# Refining an antibody against a Tai4 family protein

The surface covered by the starting antibody was largely helical, with exposed leucines set among acidic side chains and a loop at one edge. It belonged to a T6SS amidase immunity protein of the Tai4 family, from Alteromonadales. All structures and binding effects described here were computed from models, and none was measured.

Target sequence: MGIKKLTILSCMCYLTSVMTHAHELDLMTEKKLFKNYALAICIASEYKELSISKDAGRALTGYREFGKLDLGVYRDAYALLEDWKSKPYLSQSGDPIKLARCIDFHNSPEIENLFLENNPCLDDTNWRDKSQFKVRCPLESSN

Starting antibody variable domains: VH: EVQLVESGGGLVQPGGSLRLSCAASGYTFSRHLTHWVRQAPGKGLEWIGGIHVGQGLLIFSPKFKGRFTISADTSKNTAYLQMNSLRAEDTAVYYCARNGNNQSFAYWGQGTLVTVSS VL: DIQMTQSPSSLSASVGDRVTITCRASSSNIVLRVHWYQQKPGKAPKLLIYSTSNLASGVPSRFSGSRSGTDFTLTISSLQPEDFATYYCQQGSYPATFGQGTKVEIK

Predicted starting complex, target first:
């Protein structure tokens, strides 16, 4: 197996290792990116000082950077989050259930309405790559 | 150039029906939200609803849901407003509008007058 | 649904005047955005301001928009002859709603 076979195997290993979260972000719809952003900002904020908060910080950065929403919309998601953090989410024993608040937040009507109002898929005038538009903004179909 | 042209307005008796058309040009019709907005004589603006064919979105003001329906024919670049069980208070100029930034109503047609009178 | 209460309903002003029009939202929706339209008699509305403070294309810089709490404001810094019209606010959430309008008349 000469050095050429080892080089081919190394290239194949590198190609498989490039199937990373960035590749999955490229395939996500705009709505999924934004709703995942909402979840990640909630986890990052609610679990401050824990390692999951830093992990959520890396996740939310990816969801924002790959999305096409105006930057002000991501700021508005934080404003909604601050409002949601005032809602009591307690167990019967009085312990915080912060994860449930985050799950309910990213599924909330407020997040859905914020996305709908600012949905980049409803206006293609700023899309430079029309094939990217098809991936990020697939037709809602019953096919 | 983005253009929207309404048609199909006219005089109709109470209880009647009428279909308005909004012919669009200068952009990809199926990739934008088309809205219907009305204005009674001497009154303000009132949003009826909108359609986005490409995303399968159909939204309505609760006031008009059930009596009015919105449809589109992408092969004709045309949106429709079907109005049923018309009443005198439905007398208005009816506009179609296309979305802009942050779903503003950036482009408007000239409007078509609907008069509901005995 | 969010109601928009616009004030004043009309005003008289002279060329060069500073004009301020206010829309108050019925809800303290903290992320609410408002669009502003100008309408002249027999014409369709024209977008002036979108998303509270952004000038639409081709709109003169004498127009500006702002928010304070539930109050949204359209300001014309120096009224021009072509600015005599009716102005409407529209809140950007769904269902969309408009203010009742403000007629700006020559004094």
């Amino acid at each position: 197996m000469g050095i050429k076979k080892l080089t081919i195997l190394s290239c194949m290993c590198y190609l498989t290792s490039v199937m990373t979260h960035a590749h999955e972000l490229d395939l996500m719809t705009e709505k999924k990116l934004f709703k995942n952003y909402a979840l990640a900002i909630c986890i990052a904020s609610e679990y401050k000082e824990l390692s999951i908060s830093k992990d959520a910080g890396r996740a939310l950065t990816g969801y924002r950077e790959f999305g096409k929403l105006d930057l002000g919309v991501y700021r508005d998601a934080y404003a909604l989050l601050e409002d949601w953090k005032s809602k009591p989410y307690l167990s019967q024993s009085g312990d915080p259930i912060k994860l449930a608040r985050c799950i309910d937040f990213h599924n909330s009507p407020e997040i859905e309405n914020l996305f709908l109002e600012n949905n980049p898929c409803l206006d293609d005038t700023n899309w430079r790559d029309k094939s990217q538009f098809k991936v990020r903004c697939p037709l809602e179909s019953s096919n | 150039e983005v253009q929207l042209v309404e048609s199909g307005g006219g005089l109709v008796q109470p209880g009647g029906s009428l279909r308005l058309s909004c012919a669009a040009s200068g952009y990809t019709f199926s990739r934008h939200l088309t809205h219907w907005v009305r204005q009674a004589p001497g009154k303000g603006l009132e949003w009826i609803g909108g359609i986005h064919v490409g995303q399968g979105l159909l939204i309505f003001s609760p006031k008009f849901k059930g009596r009015f329906t919105i449809s589109a024919d992408t092969s004709k670049n045309t949106a429709y407003l079907q109005m049923n069980s018309l009443r005198a208070e439905d007398t208005a100029v009816y506009y179609c509008a296309r979305n802009g930034n942050n779903q503003s109503f950036a482009y408007w047609g000239q409007g078509t007058l609907v008069t509901v009178s005995s | 649904d969010i109601q928009m209460t616009q004030s004043p309903s009309s005003l008289s002003a002279s060329v060069g005047d500073r004009v301020t029009i206010t829309c108050r939202a019925s809800s303290s929706n903290i992320v609410l955005r408002v669009h502003w339209y100008q309408q002249k008699p027999g014409k369709a509305p024209k977008l002036l301001i979108y998303s509270t403070s952004n000038l639409a294309s081709g709109v003169p810089s004498r127009f500006s928009g702002s928010r304070s709490g539930t109050d949204f404001t359209l300001t014309i810094s120096s009224l021009q002859p072509e600015d005599f019209a009716t102005y409407y606010c529209q809140q950007g959430s769904y269902p969309a709603t408009f203010g009742q309008g403000t007629k700006v008349e020559i004094k």

Numbering is sequential along each chain. Antibody residues are always marked heavy or light, and all others belong to the target. Each mutant was built on and compared with the running best, initially the starting antibody.

## 1. Heavy G100I/light G92V

Heavy Gly100 grazed Asp123, and light Gly92 grazed Glu117. With both substitutions, the modelled complex seemed more loosely bound. No reliable pose emerged. Branched, hydrophobic side chains may have suited these acidic neighbours poorly.

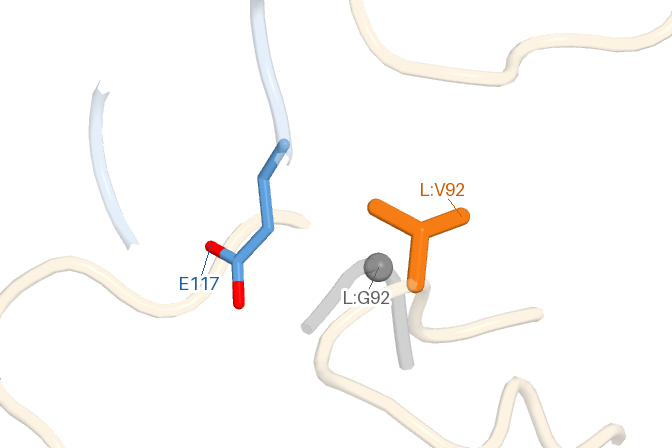
Light G92V is shown near Glu117, with the old residue gray, the new one orange and the target blue. Dashes in these pictures mark polar contacts in a single prediction; the description keeps to bonds found in a majority of the models.

## 2. Heavy N102F/light G92S

Heavy Asn102 hydrogen-bonded to Asn118, while light Gly92 brushed Glu117. Set against this mutant, the running best was predicted to be by far the better binder. The mutant's placement was uncertain. Phenylalanine cannot reproduce the amide's hydrogen bond, and even serine may have restricted the light-chain loop.

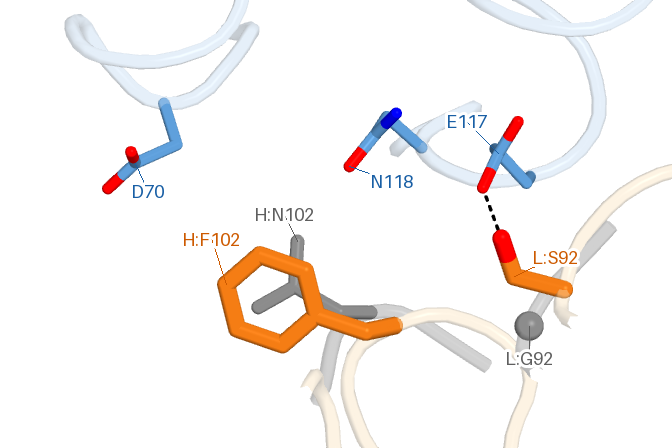
Heavy N102F/light G92S is shown with Asp70, Glu117 and Asn118.

## 3. Heavy G54N/light G92N

Heavy Gly54 lay at the fringe of Leu139 and Glu140, and light Gly92 at that of Glu117. In this antibody, the two asparagines sharply reduced predicted binding. No dependable contacts were available to explain why, though repeated losses suggested that light position 92 needed glycine's small size or flexibility.

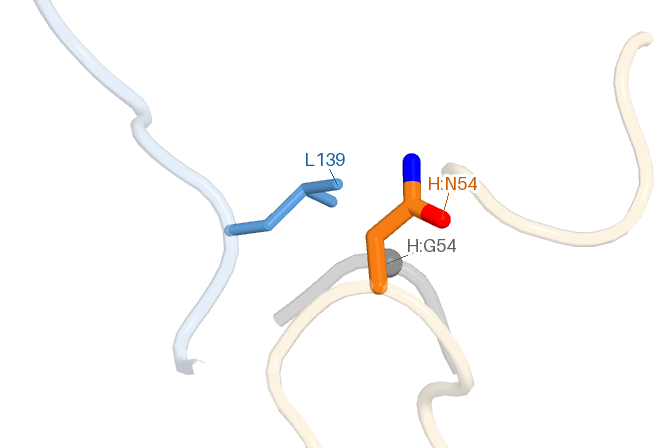
Heavy G54N is overlaid on the earlier pose beside Leu139.

## 4. Heavy R31K/G54M

Heavy Arg31 formed a salt bridge with Asp124 and rested against Phe133, close to the like charge of Lys130. Heavy Gly54 skimmed Leu139 and Glu140. The mutant was expected to bind far less tightly than the running best. Its pose was unresolved. Lysine kept the charge but perhaps lacked arginine's reach, and methionine may also have contributed.

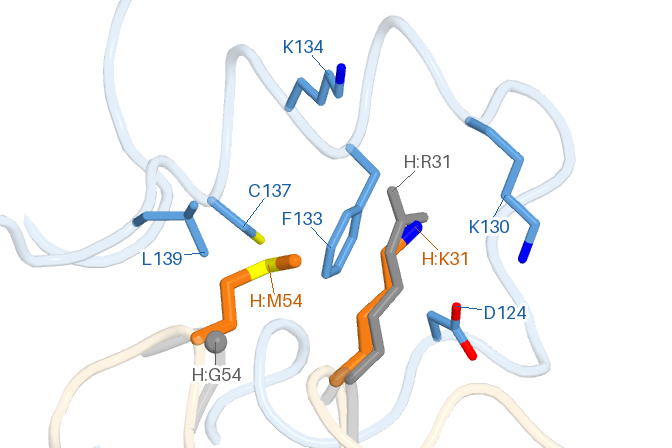
Heavy R31K/G54M is overlaid on the earlier pose near Asp124, Phe133 and Leu139.

## 5. Heavy R31S/L33Q

Heavy Arg31 paired with Asp124, and heavy Leu33 just reached Leu122. With these substitutions, the computed complex seemed much more loosely bound. No trustworthy arrangement was found. Losing a positive charge beside an acid and adding polarity beside a leucine could both have been costly.

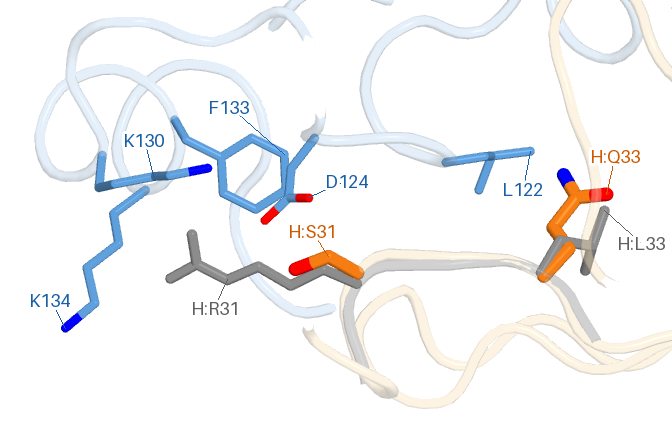
Heavy R31S/L33Q is overlaid on the earlier pose near Leu122, Asp124 and Phe133.

## 6. Heavy L57K/R98I

Heavy Leu57 nestled against Leu116 and Leu122, while heavy Arg98 formed a salt bridge with Asp123. The running best was predicted to remain much the better binder. The mutant could not be placed reliably, plausibly because it offered charge to a hydrophobic patch and hydrocarbon to an acid.

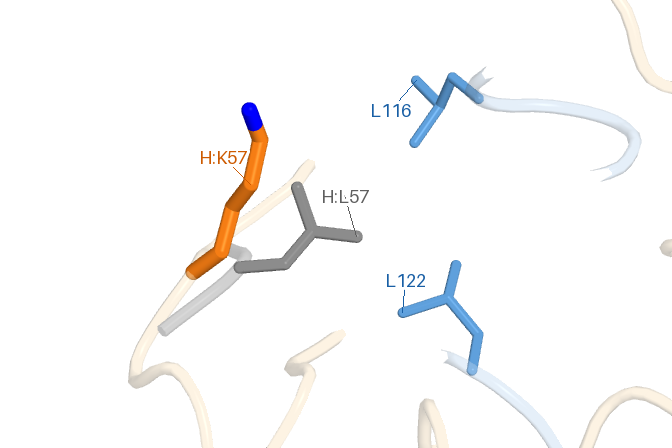
Heavy L57K is overlaid on the earlier pose beside Leu116 and Leu122.

## 7. Heavy R31T/R98K

Heavy Arg31 and heavy Arg98 made salt bridges with Asp124 and Asp123, respectively. Replacing them reduced predicted binding. Heavy Thr31 hydrogen-bonded to Asp124, but heavy Lys98 found no lasting partner. Light Ile30 and light Val31 also lost helix contacts, although light Leu32 reached Asp76. A neutral hydrogen bond probably could not replace the ion pairs.

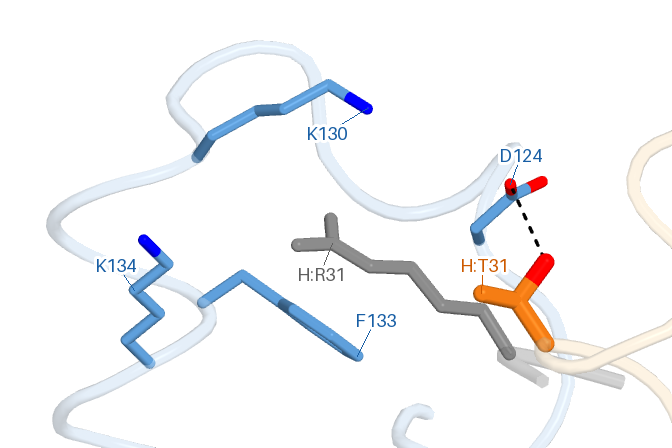
Heavy R31T is shown with Asp124, Lys130 and Phe133.

## 8. Light I30L/R33G

Light Ile30 lay against Ala79 and Leu80, while light Arg33 paired with Asp76 and hydrogen-bonded to Asn118. This mutant was expected to bind far less tightly than the running best. Its geometry remained uncertain. Removing the arginine's link between those target residues seemed the likelier cause, but neither substitution was tested alone.

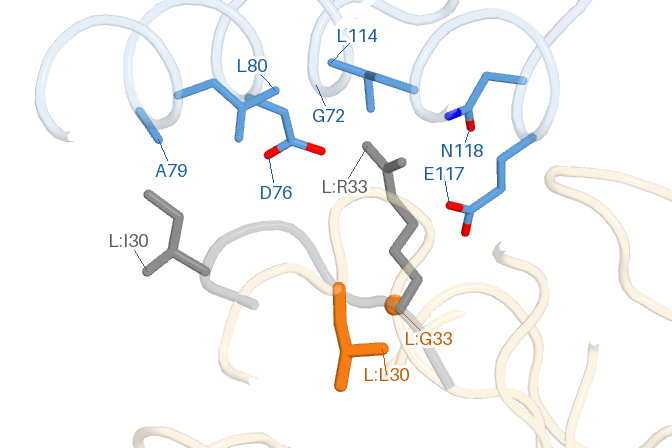
Light I30L/R33G is overlaid on the earlier pose near Asp76, Ala79, Leu80 and Asn118.

## 9. Heavy T28I/N102T

Heavy Thr28 brushed Asp124, and heavy Asn102 hydrogen-bonded to Asn118. With both replaced, the modelled complex seemed more loosely bound. Heavy Ile28 stayed peripheral, and heavy Thr102 met Asn118 without the hydrogen bond. Light Asn29 gained a bond to Asp83, but heavy Leu57 left Leu116 and light Ile30 left Ala79. The losses apparently outweighed the gains.

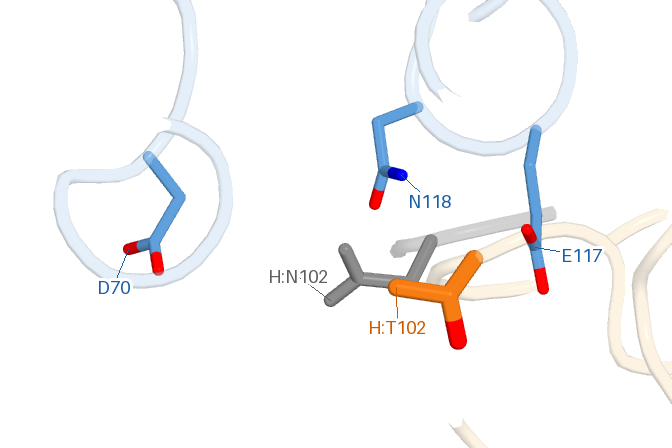
Heavy N102T is shown with Asp70, Glu117 and Asn118.

## 10. Heavy Q103M/light V31H

Heavy Gln103 leaned on Glu117 and Leu122, and light Val31 on Asp76 and Leu80. The running best was again predicted to be the better binder. Light His31 additionally reached Leu114, whereas heavy Met103 kept only Glu117. New hydrogen bonds appeared elsewhere, but those from heavy Asn99 to Leu122 and light Arg33 to Asn118 vanished. The mixed changes offered no clear explanation.

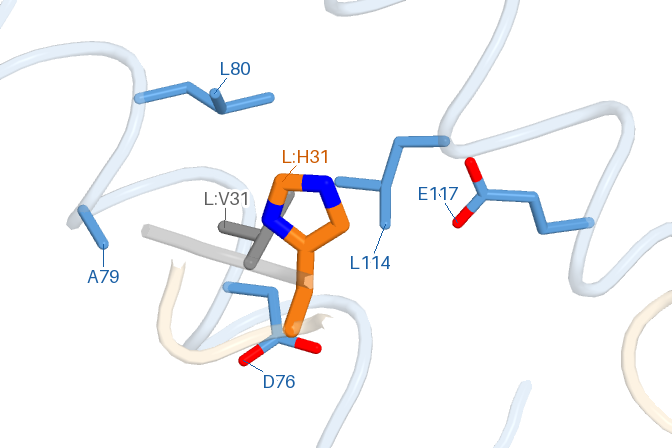
Light V31H is shown with Asp76, Leu80 and Leu114.

## 11. Heavy H52G/N101Y

Heavy His52 hydrogen-bonded to the Cys121 backbone and pressed against Leu122, while heavy Asn101 had no consistent partner. These substitutions greatly reduced predicted binding. No convincing pose formed. Glycine probably left a gap beside Leu122, and the bulky tyrosine may have added strain.

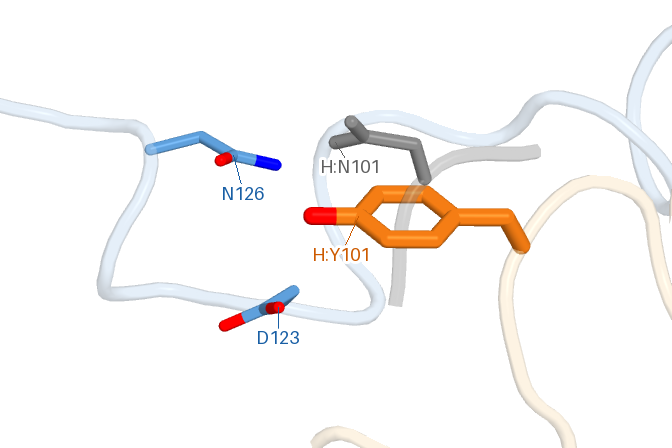
Heavy N101Y is shown with Asp123 and Asn126.

## 12. Heavy R31K/H52Y

Heavy Arg31 engaged Asp124 and Phe133, and heavy His52 engaged Cys121 and Leu122. The mutant was expected to bind much less tightly than the running best. Its contacts could not be assigned. Charge and aromaticity were retained, so exact shape probably mattered at one or both positions.

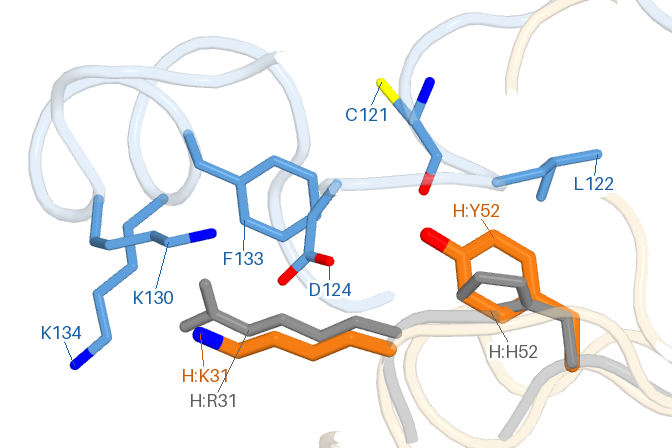
Heavy R31K/H52Y is overlaid on the earlier pose near Cys121, Leu122, Asp124 and Phe133.

## 13. Heavy G54R/R98N

Heavy Gly54 bordered Leu139 and Glu140, while heavy Arg98 paired with Asp123. The running best was predicted to be the better binder by a wide margin. The mutant had no dependable pose. Losing the salt bridge was a plausible cause, though the incoming arginine could have shared the blame.

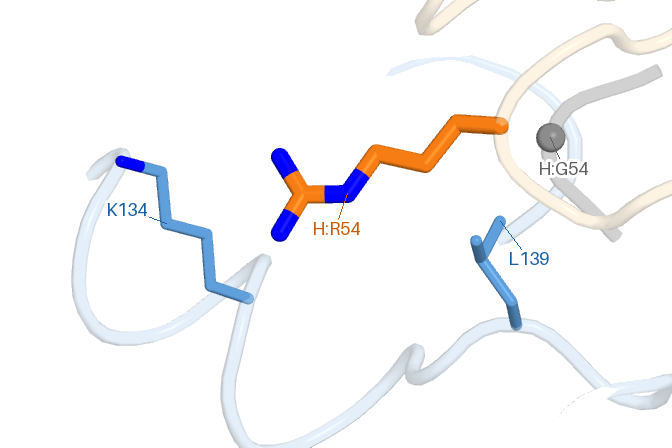
Heavy G54R is shown with Lys134 and Leu139.

## 14. Heavy G54D/light Y94R

Heavy Gly54 grazed Leu139 and Glu140, and light Tyr94 rested on Leu116. Together, the substitutions boosted predicted binding, and both were carried forward in a new running best.

Heavy Asp54 only skimmed Leu139, and light Arg94 lay loosely by Leu116, Glu117 and Leu122. Light Ser93 gained a hydrogen bond to Glu117 and heavy His32 settled against Asp124, while heavy Asn102 lost its bond to Asn118 and some packing disappeared. Attraction between light Arg94 and the acidic surface may have helped, but the contacts did not single out either substitution.

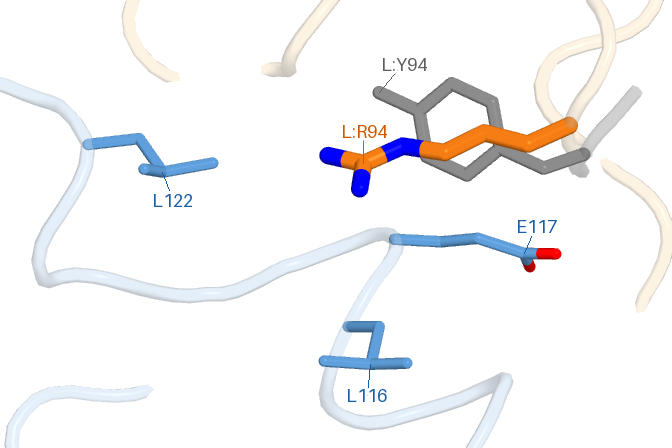
Light Y94R is shown with Leu116, Glu117 and Leu122.

## 15. Heavy N99D/G100K

Heavy Asn99 hydrogen-bonded to the Leu122 backbone, and heavy Gly100 brushed Asp123. This mutant was expected to bind more tightly than the running best, and both substitutions were kept.

Each new residue made only glancing contact with Asp123. However, heavy Arg31, heavy His52 and heavy Asn101 gained hydrogen bonds to the backbones of Asp124, Leu122 and Asn118, respectively, while light Ser93 lost its bond to Glu117. The pair may have acted indirectly, reshaping its loop so that neighbours fitted better.

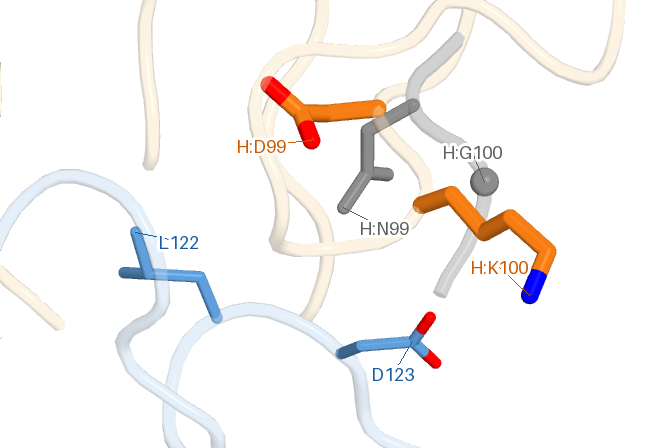
Heavy N99D/G100K is shown with Leu122 and Asp123.

## 16. Heavy N102R/light V31H

Heavy Asn102 now only skirted Glu117 and Asn118, while light Val31 sat against Asp76 and Leu80. With these substitutions, the modelled complex seemed far more loosely bound. No reliable pose emerged. Both replacements were larger, so crowding was one possibility.

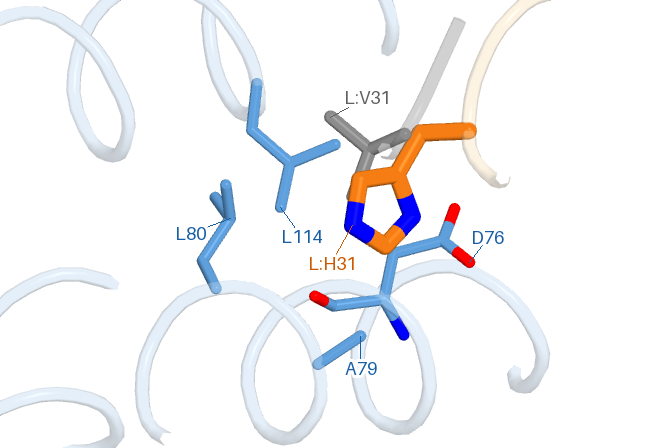
Light V31H is shown with Asp76, Ala79, Leu80 and Leu114.

## 17. Heavy H52N/Q103R

Heavy His52 lay against Leu122 and hydrogen-bonded to its backbone, while heavy Gln103 contacted Glu117. The running best was predicted to remain far the better binder. The mutant's placement was unresolved. Asparagine may have missed the histidine ring's packing, and an arginine near Glu117 did not rescue the pair.

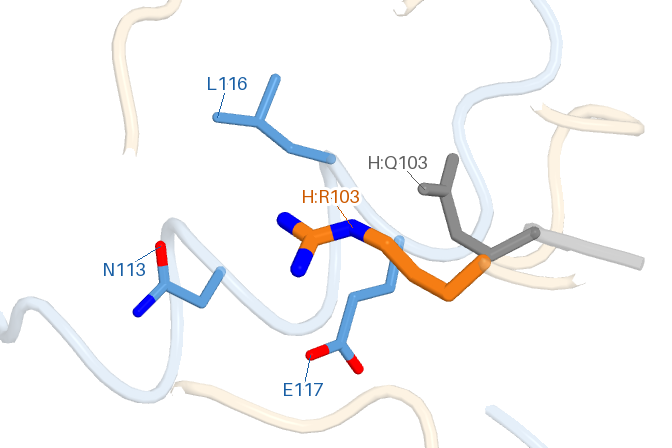
Heavy Q103R is shown with Asn113, Leu116 and Glu117.

## The resulting antibody

The best design was mutant 15, carrying heavy G54D/N99D/G100K and light Y94R. It was predicted to bind far better than the starting antibody, with moderate confidence in its modelled interface.

Final sequences: VH: EVQLVESGGGLVQPGGSLRLSCAASGYTFSRHLTHWVRQAPGKGLEWIGGIHVDQGLLIFSPKFKGRFTISADTSKNTAYLQMNSLRAEDTAVYYCARDKNNQSFAYWGQGTLVTVSS VL: DIQMTQSPSSLSASVGDRVTITCRASSSNIVLRVHWYQQKPGKAPKLLIYSTSNLASGVPSRFSGSRSGTDFTLTISSLQPEDFATYYCQQGSRPATFGQGTKVEIK

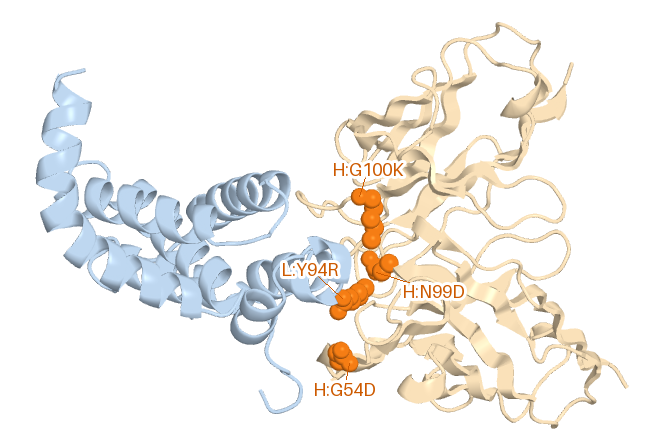
The whole complex is shown with the target pale blue, the antibody pale orange and the substituted side chains as orange spheres.

## What the target asked of a binder

The predictions favored a close fit around Leu122, Asp123 and Asp124. Leu122 was enclosed by hydrophobic heavy Leu33 and heavy Leu57, the hydrogen-bonding ring of heavy His52, and heavy Gln55. The aspartates were met by polar partners: heavy Arg31, heavy His32 and heavy Asn101. Around Leu80, branched light Ile30 and light Val31 supplied packing, while light Arg33 linked Asp76 and Asn118.

Predicted gains came from paired charged substitutions, mostly at lightly engaged positions: heavy Asp54 with light Arg94, and heavy Asp99 with heavy Lys100. Light Arg94 ultimately hydrogen-bonded to the Leu116 backbone, and none of these residues formed a salt bridge with the target.

The predictions disfavored mutants that replaced heavy Arg31, heavy His52, heavy Arg98 or light Arg33, even where a similar residue was tried. They also favored keeping glycine at light 92 and amides at heavy 102 and 103, and avoiding polar replacements for the leucines facing Leu122. Because substitutions always came in pairs, each single-position preference remained an inference.